Researcher: A phenylalanine sits on a strand just after two aspartates in our target, the bacterial molybdopterin synthase sulfur carrier subunit. The binder is an antibody Fv, numbered sequentially along each chain.

Target: MPNKLKIQYFALLREQRGLDEETVETKAATAEQLYEELVQKHGFGLPTSSLKVAVNDDFADWNAPLNDGDNVVFIPPVAGG

Starting design: VH: QVQLVQSGAEVKKPGSSVKVSCKASGGLSSYDRISWVRQAPGQGLEWMGWILPDFGLPNYAQKFQGRVIITADESSNTAYMELNSLKSEDTAVYYCAKRPGSIRTAESPSRDTIEIIWGQGTMVTVSS VL: DIVLTQTPLSLPVSLGDQASISCRSSQSLLDFSGRTYLHWYLQKPGQSPKLLIYKASNRASGVPDRFSGSGSGTDFTLKISRVEAEDLGVYFCSQDRYFPSATFGAGTKLELK

Predicted complex (target, then binder):
Amino acid sequence: MPNKLKIQYFALLREQRGLDEETVETKAATAEQLYEELVQKHGFGLPTSSLKVAVNDDFADWNAPLNDGDNVVFIPPVAGG
Amino acid sequence: QVQLVQSGAEVKKPGSSVKVSCKASGGLSSYDRISWVRQAPGQGLEWMGWILPDFGLPNYAQKFQGRVIITADESSNTAYMELNSLKSEDTAVYYCAKRPGSIRTAESPSRDTIEIIWGQGTMVTVSS
Amino acid sequence: DIVLTQTPLSLPVSLGDQASISCRSSQSLLDFSGRTYLHWYLQKPGQSPKLLIYKASNRASGVPDRFSGSGSGTDFTLKISRVEAEDLGVYFCSQDRYFPSATFGAGTKLELK
């Protein structure tokens, strides 16, 4: 059963995606699976080791489960290099 | 016992810069969120931005974009806020606030409790 | 930008009165899961702000049960069932619905008549 998620993009990822935010339906069970799916669709160049992820009001481990209705934020490093 | 201790009051001329420090006596972790909020005399609270100290990833309110630099030094458990091109309307008490990190895992999928720790404030006066 | 409008801006009371403070958001503060990202702070004279209520209705640690919060979406209320002297100060609502940004209402000063 796919989850309906809201994804917020920030900094370089926002620029690369061309959107501040979007709603997606996905069978990804974890934040890492979701990010990998998005990398494949949109060609993001940043690995998870250079990002933080937040789900709703909490930072999340990359293997943390995602639930229907979650808000997911990918937080890349500071632009400047 | 966790405290945030800020650097002392400053008096500055217009056009100069100020850098306020905020030291966490209980330490900073990679998931702590440090925010900077200011309050002009007799006025309300104004969010300036925040940082994840370990990751060095700041976010700024639109009003301050280009003038504020928020940094952190996890090794010294200290966050900094630098405000450039000071104007008289930047006269305010500047606060740091820490939201201790919580992390969602498979074992801990949600947390309901929020705790916020505030520094004592730093008065910055900008006058010619 | 999300605007938080507090009413009233000044609320004169007698000790023992019930007090009610309103906060209205220009946009919904609900997420998909029904979480509400509206918080209340009290700043007593000469002090730093202190969190009272988080996520609309949850009392922070050490906050007496005479404080209650309610509301969802765009309209929120903080109530104090019996005002005590230690409750005097300025109350701010705050939102962080659209992480990582936050905003504050202008504040409501609770003061003696």

Modeller: That ring is F59. All structures and binding changes here are computed from predicted interfaces, not measured. Binder residues carry VH or VL, and the rest are the target's. The starting design has no reliable pose.

Researcher: What does VL R97K+Y98F do in CDR-L3?

Modeller: It ranks about level with the start, which stays the running best. VL F98 lies against A54, F59 and I75, a nonpolar patch, while VL K97 finds no lasting partner.

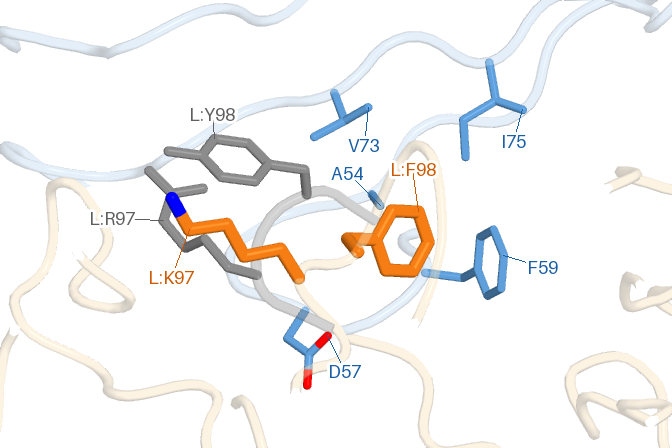
VL R97K+Y98F near F59 and I75, with the old binder overlaid on the new pose: old side chains gray, new orange, target blue. Here and below, any dashes link polar atoms that lie close in one sampled model; the text goes by what most predictions agree on, which may be fewer bonds.

Researcher: And VH Y31F in CDR-H1, with VL Y98F+P100R?

Modeller: That ranks better and becomes the running best. Both new rings meet F59, and VL F98 makes a backbone hydrogen bond to D57. VL R100 hydrogen-bonds to Q8 and forms a salt bridge with E21. The changes share the credit.

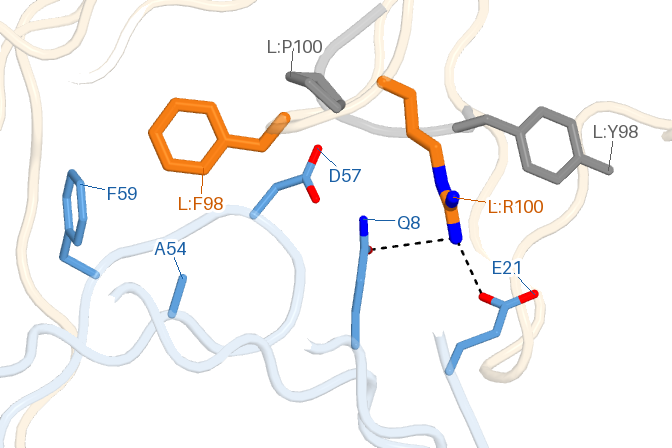
VL Y98F+P100R near Q8, E21, D57 and F59, old binder overlaid.

Researcher: How about VH G56K in CDR-H2, plus VL R35L in CDR-L1?

Modeller: The ranking hardly moves, so neither is kept. VL L35 rests on N56 as the arginine did, and VH K56 loses glycine's faint touch on V78.

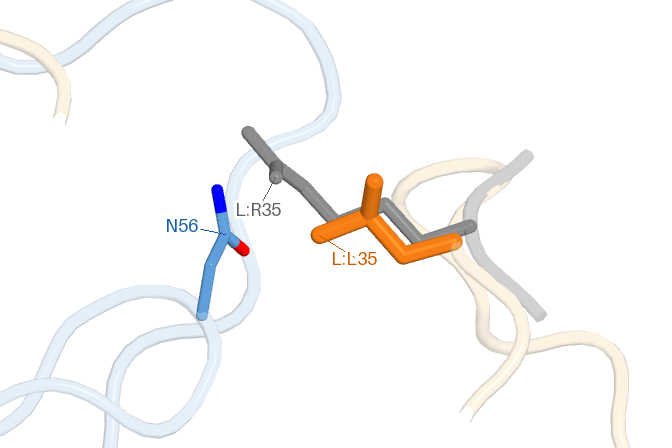
VL R35L beside N56.

Researcher: What about VL R100K alone?

Modeller: It ranks about the same, and arginine stays. Lysine holds neither Q8 nor E21, so those bonds seem dispensable, at least while the positive charge remains.

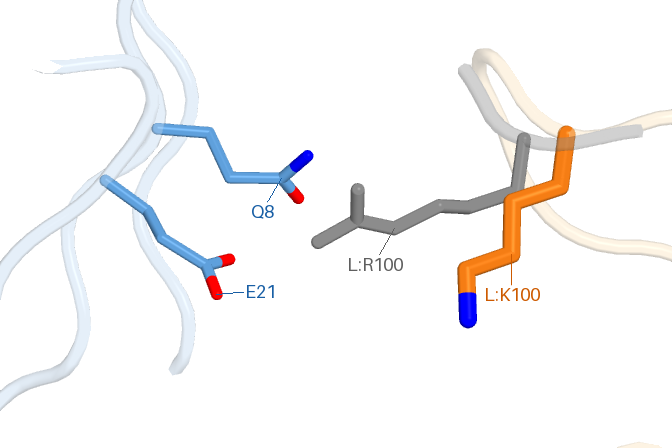
VL R100K with Q8 and E21.

Researcher: Where does VL R97L+F99G land?

Modeller: It ranks worse. VL R97's salt bridge with D57 disappears. VL F99 covered F10, A54, V73 and I75, whereas glycine only grazes F10. Uncovering that hydrophobic patch is a likely cost, though either change could contribute.

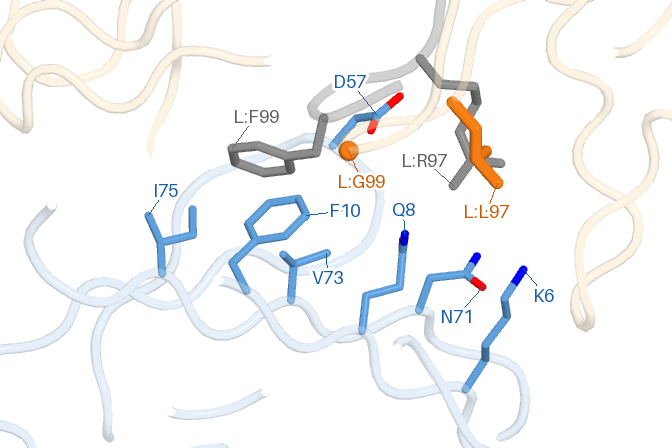
VL F99G+R97L with F10, D57, V73 and I75.

Researcher: And VH F55M in CDR-H2, with VL R97K?

Modeller: This step ranks better, and both carry forward. VH M55 keeps the ring's contacts with K52, I75, P76 and P77 and adds a backbone hydrogen bond with V78, perhaps because a flexible side chain lets the loop settle. VL K97 gives up the D57 salt bridge. Elsewhere, VH W50 reaches F10 and the VL F99 backbone bonds to Q8.

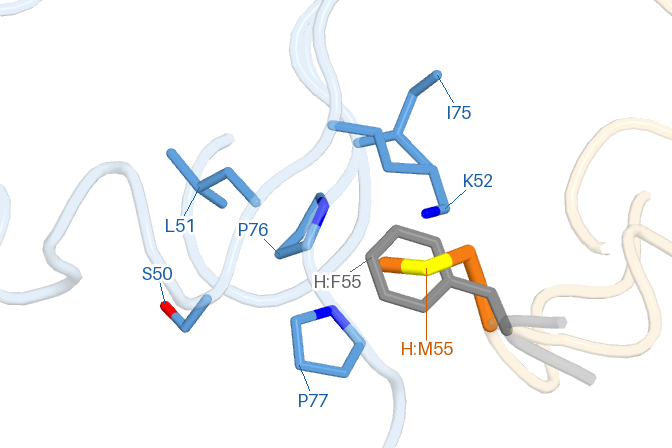
VH F55M among K52, I75, P76 and P77.

Researcher: What happens with VH G56S and VL F98W+F99V?

Modeller: The design ranks far worse. The pose shifts: VL W98 moves to Q8 and N71, while VL V99 takes over its place on D57 and F59, leaving F10, A54, V73 and I75. VH S56 just brushes P77. The resized CDR-L3 side chains probably fit the patch poorly.

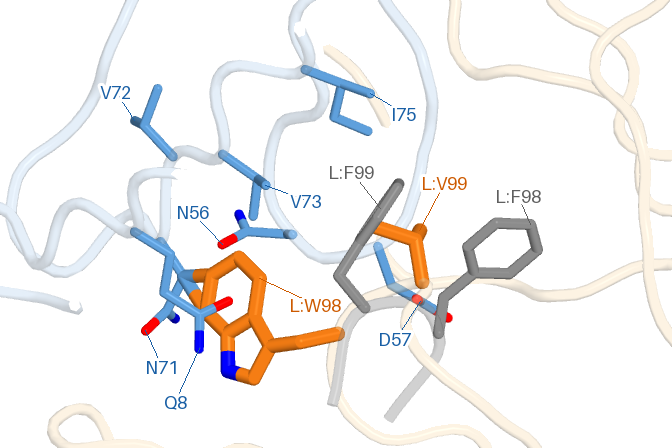
VL F98W+F99V with Q8, D57, V73 and I75.

Researcher: How does VH M55L+I103L fare with VL R35N?

Modeller: Far worse than the running best. VH L55 keeps K52 and I75 but loses P76, P77 and the V78 bond, and VL N35 lets go of N56. VH L103 in CDR-H3 gains packing on F59 and A60, apparently too little to compensate.

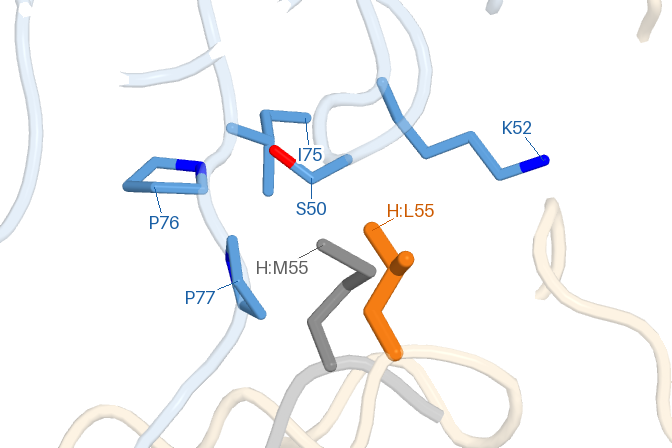
VH M55L with K52, I75, P76 and P77.

Researcher: And VH M55L paired with VL R100D?

Modeller: This also ranks far worse. Leucine sheds the same contacts, suggesting its branched shape suits the spot less than methionine's. VL D100 trades Q8 and E21 for F10 and a salt bridge with R14. The two effects can't be separated.

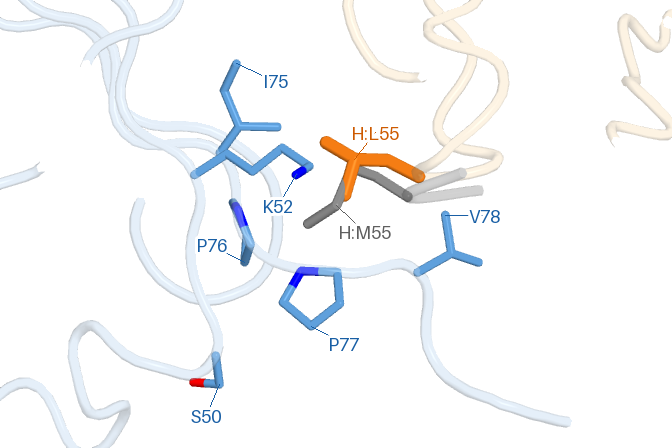
VH M55L with I75, P76, P77 and V78.

Researcher: What does VH S30D do in CDR-H1?

Modeller: It ranks better and joins the running best. Serine only skimmed K52, whereas VH D30 makes a backbone hydrogen bond to it. A negative charge near that lysine plausibly helps too.

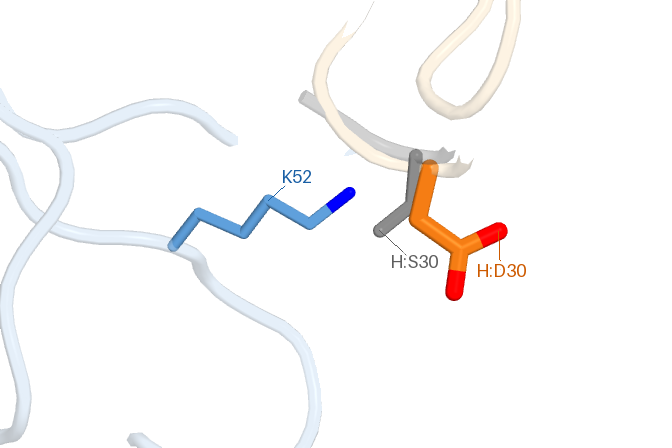
VH S30D beside K52.

Researcher: How about VH D54A in CDR-H2, with VL Y37K in CDR-L1?

Modeller: There is no real change in rank, so neither stays. VH D54's salt bridge with K52 goes, while VL K37 adds one with D57 to the packing tyrosine had. Loss and gain may cancel.

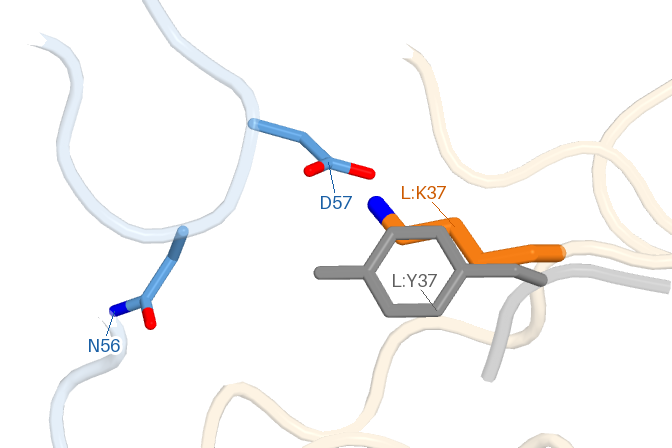
VL Y37K with N56 and D57.

Researcher: And VH G56P with VL R100I?

Modeller: Together they rank far worse. The pose moves, VH P56 loses the light touch on V78, and neighboring VH M55 loses I75 and its V78 bond. VL I100 leaves Q8 and E21 for F10. Proline may distort CDR-H2, but the lost charge could matter too.

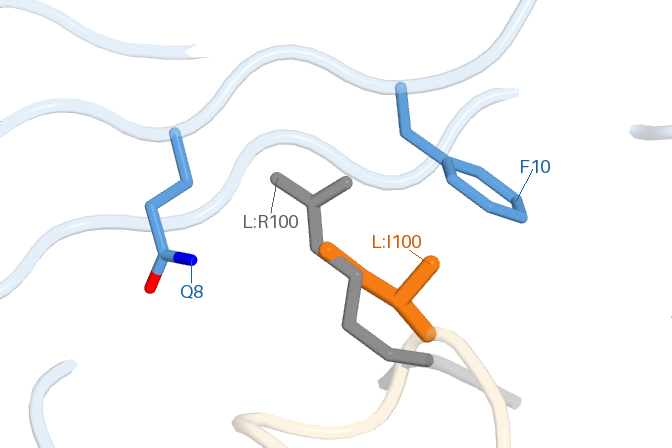
VL R100I with Q8 and F10, old binder overlaid.

Researcher: What comes of VL R35K+R100D?

Modeller: A far worse ranking. VL K35 scarcely reaches N56, VL D100 abandons Q8 and E21 for F10, and VL F98 comes off D57 and F59. Aspartate may be repelled by E21, though it isn't changed alone.

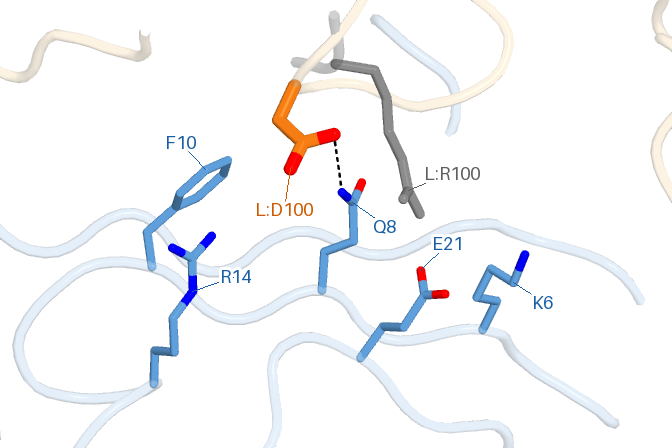
VL R100D with K6, Q8, F10, R14 and E21.

Researcher: And VH L57I in CDR-H2?

Modeller: That single change ranks far worse. Both side chains lie on F10 and V78, so the contacts don't explain it. Branching nearer the backbone might strain the loop.

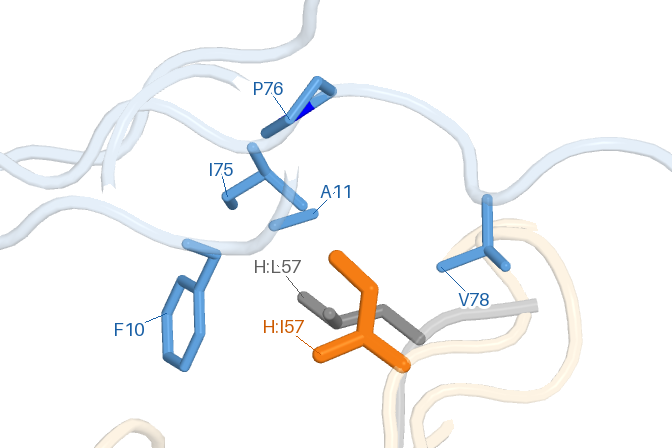
VH L57I with F10 and V78.

Researcher: What about VH F31N, with VL A56V in CDR-L2?

Modeller: The pair ranks better and is kept. VH N31 still meets F59, and its polar amide suits a hydrogen bond to K52, which the ring merely leaned on. VL position 56 has no stable target contact either way. Asparagine is the likelier cause, but isn't isolated.

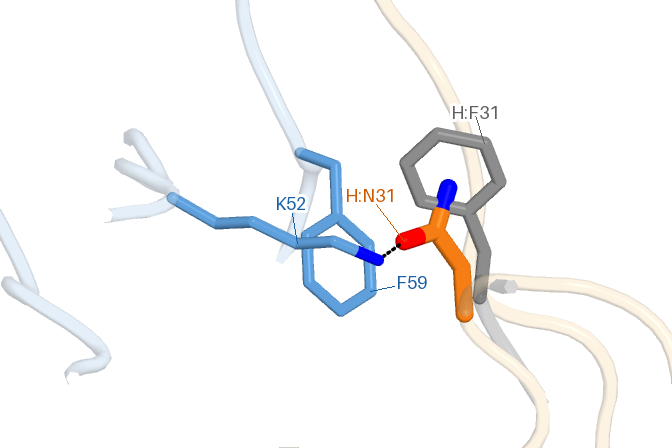
VH F31N with K52 and F59.

Researcher: How does VH S102Y in CDR-H3 do with VL F99Y?

Modeller: It ranks far worse. VH Y102 stays on D58 but loses serine's backbone bond with F59. VL Y99 touches only Q8 and V73, giving up most of the patch, perhaps because its hydroxyl is costly to bury there.

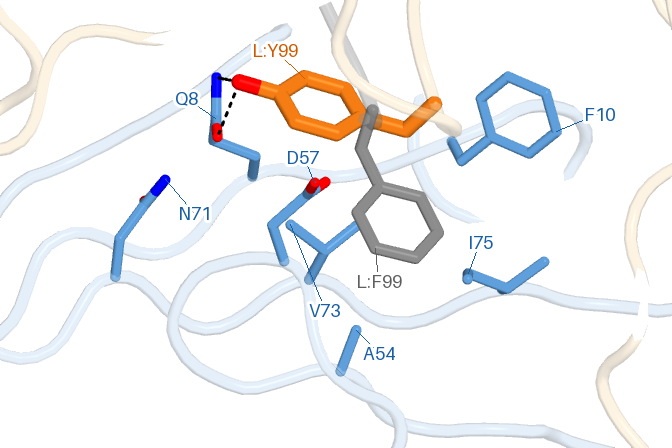
VL F99Y with Q8, F10, A54, V73 and I75.

Researcher: And VH N31P with VL R35K+R100T?

Modeller: This step ranks far worse. VH P31 keeps F59 but has no donor or polar side chain, and the K52 bond goes. VL K35 hardly meets N56, and VL T100 loses Q8 and E21. Any of these could contribute.

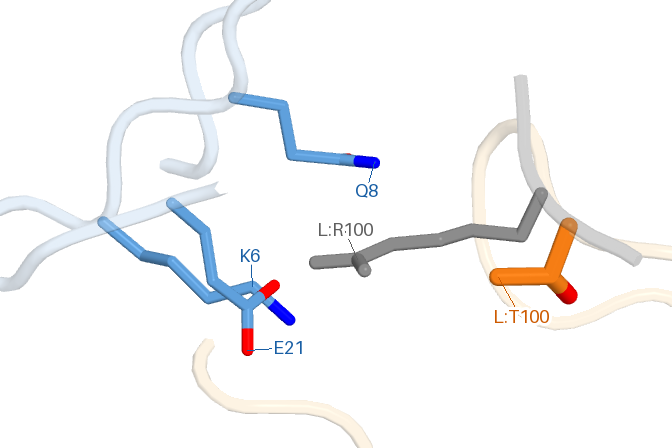
VL R100T with K6, Q8 and E21.

Researcher: Which design is best overall?

Modeller: The one carrying VH S30D+Y31N+F55M and VL A56V+R97K+Y98F+P100R. It ranks far better than the start, with a confidently predicted interface, though real binding is unknown.

Final design: VH: QVQLVQSGAEVKKPGSSVKVSCKASGGLSDNDRISWVRQAPGQGLEWMGWILPDMGLPNYAQKFQGRVIITADESSNTAYMELNSLKSEDTAVYYCAKRPGSIRTAESPSRDTIEIIWGQGTMVTVSS VL: DIVLTQTPLSLPVSLGDQASISCRSSQSLLDFSGRTYLHWYLQKPGQSPKLLIYKVSNRASGVPDRFSGSGSGTDFTLKISRVEAEDLGVYFCSQDKFFRSATFGAGTKLELK

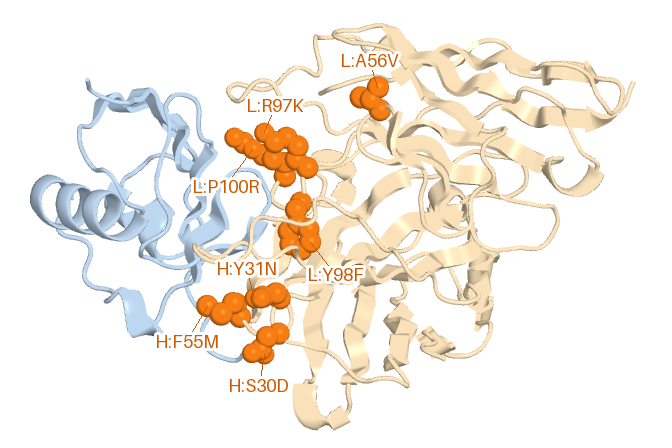
The final complex, target pale blue and binder pale orange, with side chains that differ from the start as orange spheres.

Researcher: So what does this target want from a binder?

Modeller: The predictions favor hydrophobic cover for F10, A54, F59, V73 and I75, from phenylalanines at VL 98 and 99, with VH W50 and VH L57 on F10. They favor flexible methionine at VH 55, against I75, P76 and P77 and bonded to the V78 backbone.

Around that core, K52 suits acidic or polar partners at VH 30, 31 and 54. Small VH S102 pairs with the F59 backbone, and VL R35 rests on N56. VL 100, near Q8 and E21, seems to prefer a positive charge.

The clearest thing to avoid is isoleucine at VH 57. Replacing VL F99, putting leucine at VH 55, removing the positive charge at VL 100, or placing proline at VH 31 or 56 also accompanies worse rankings, though always alongside other changes.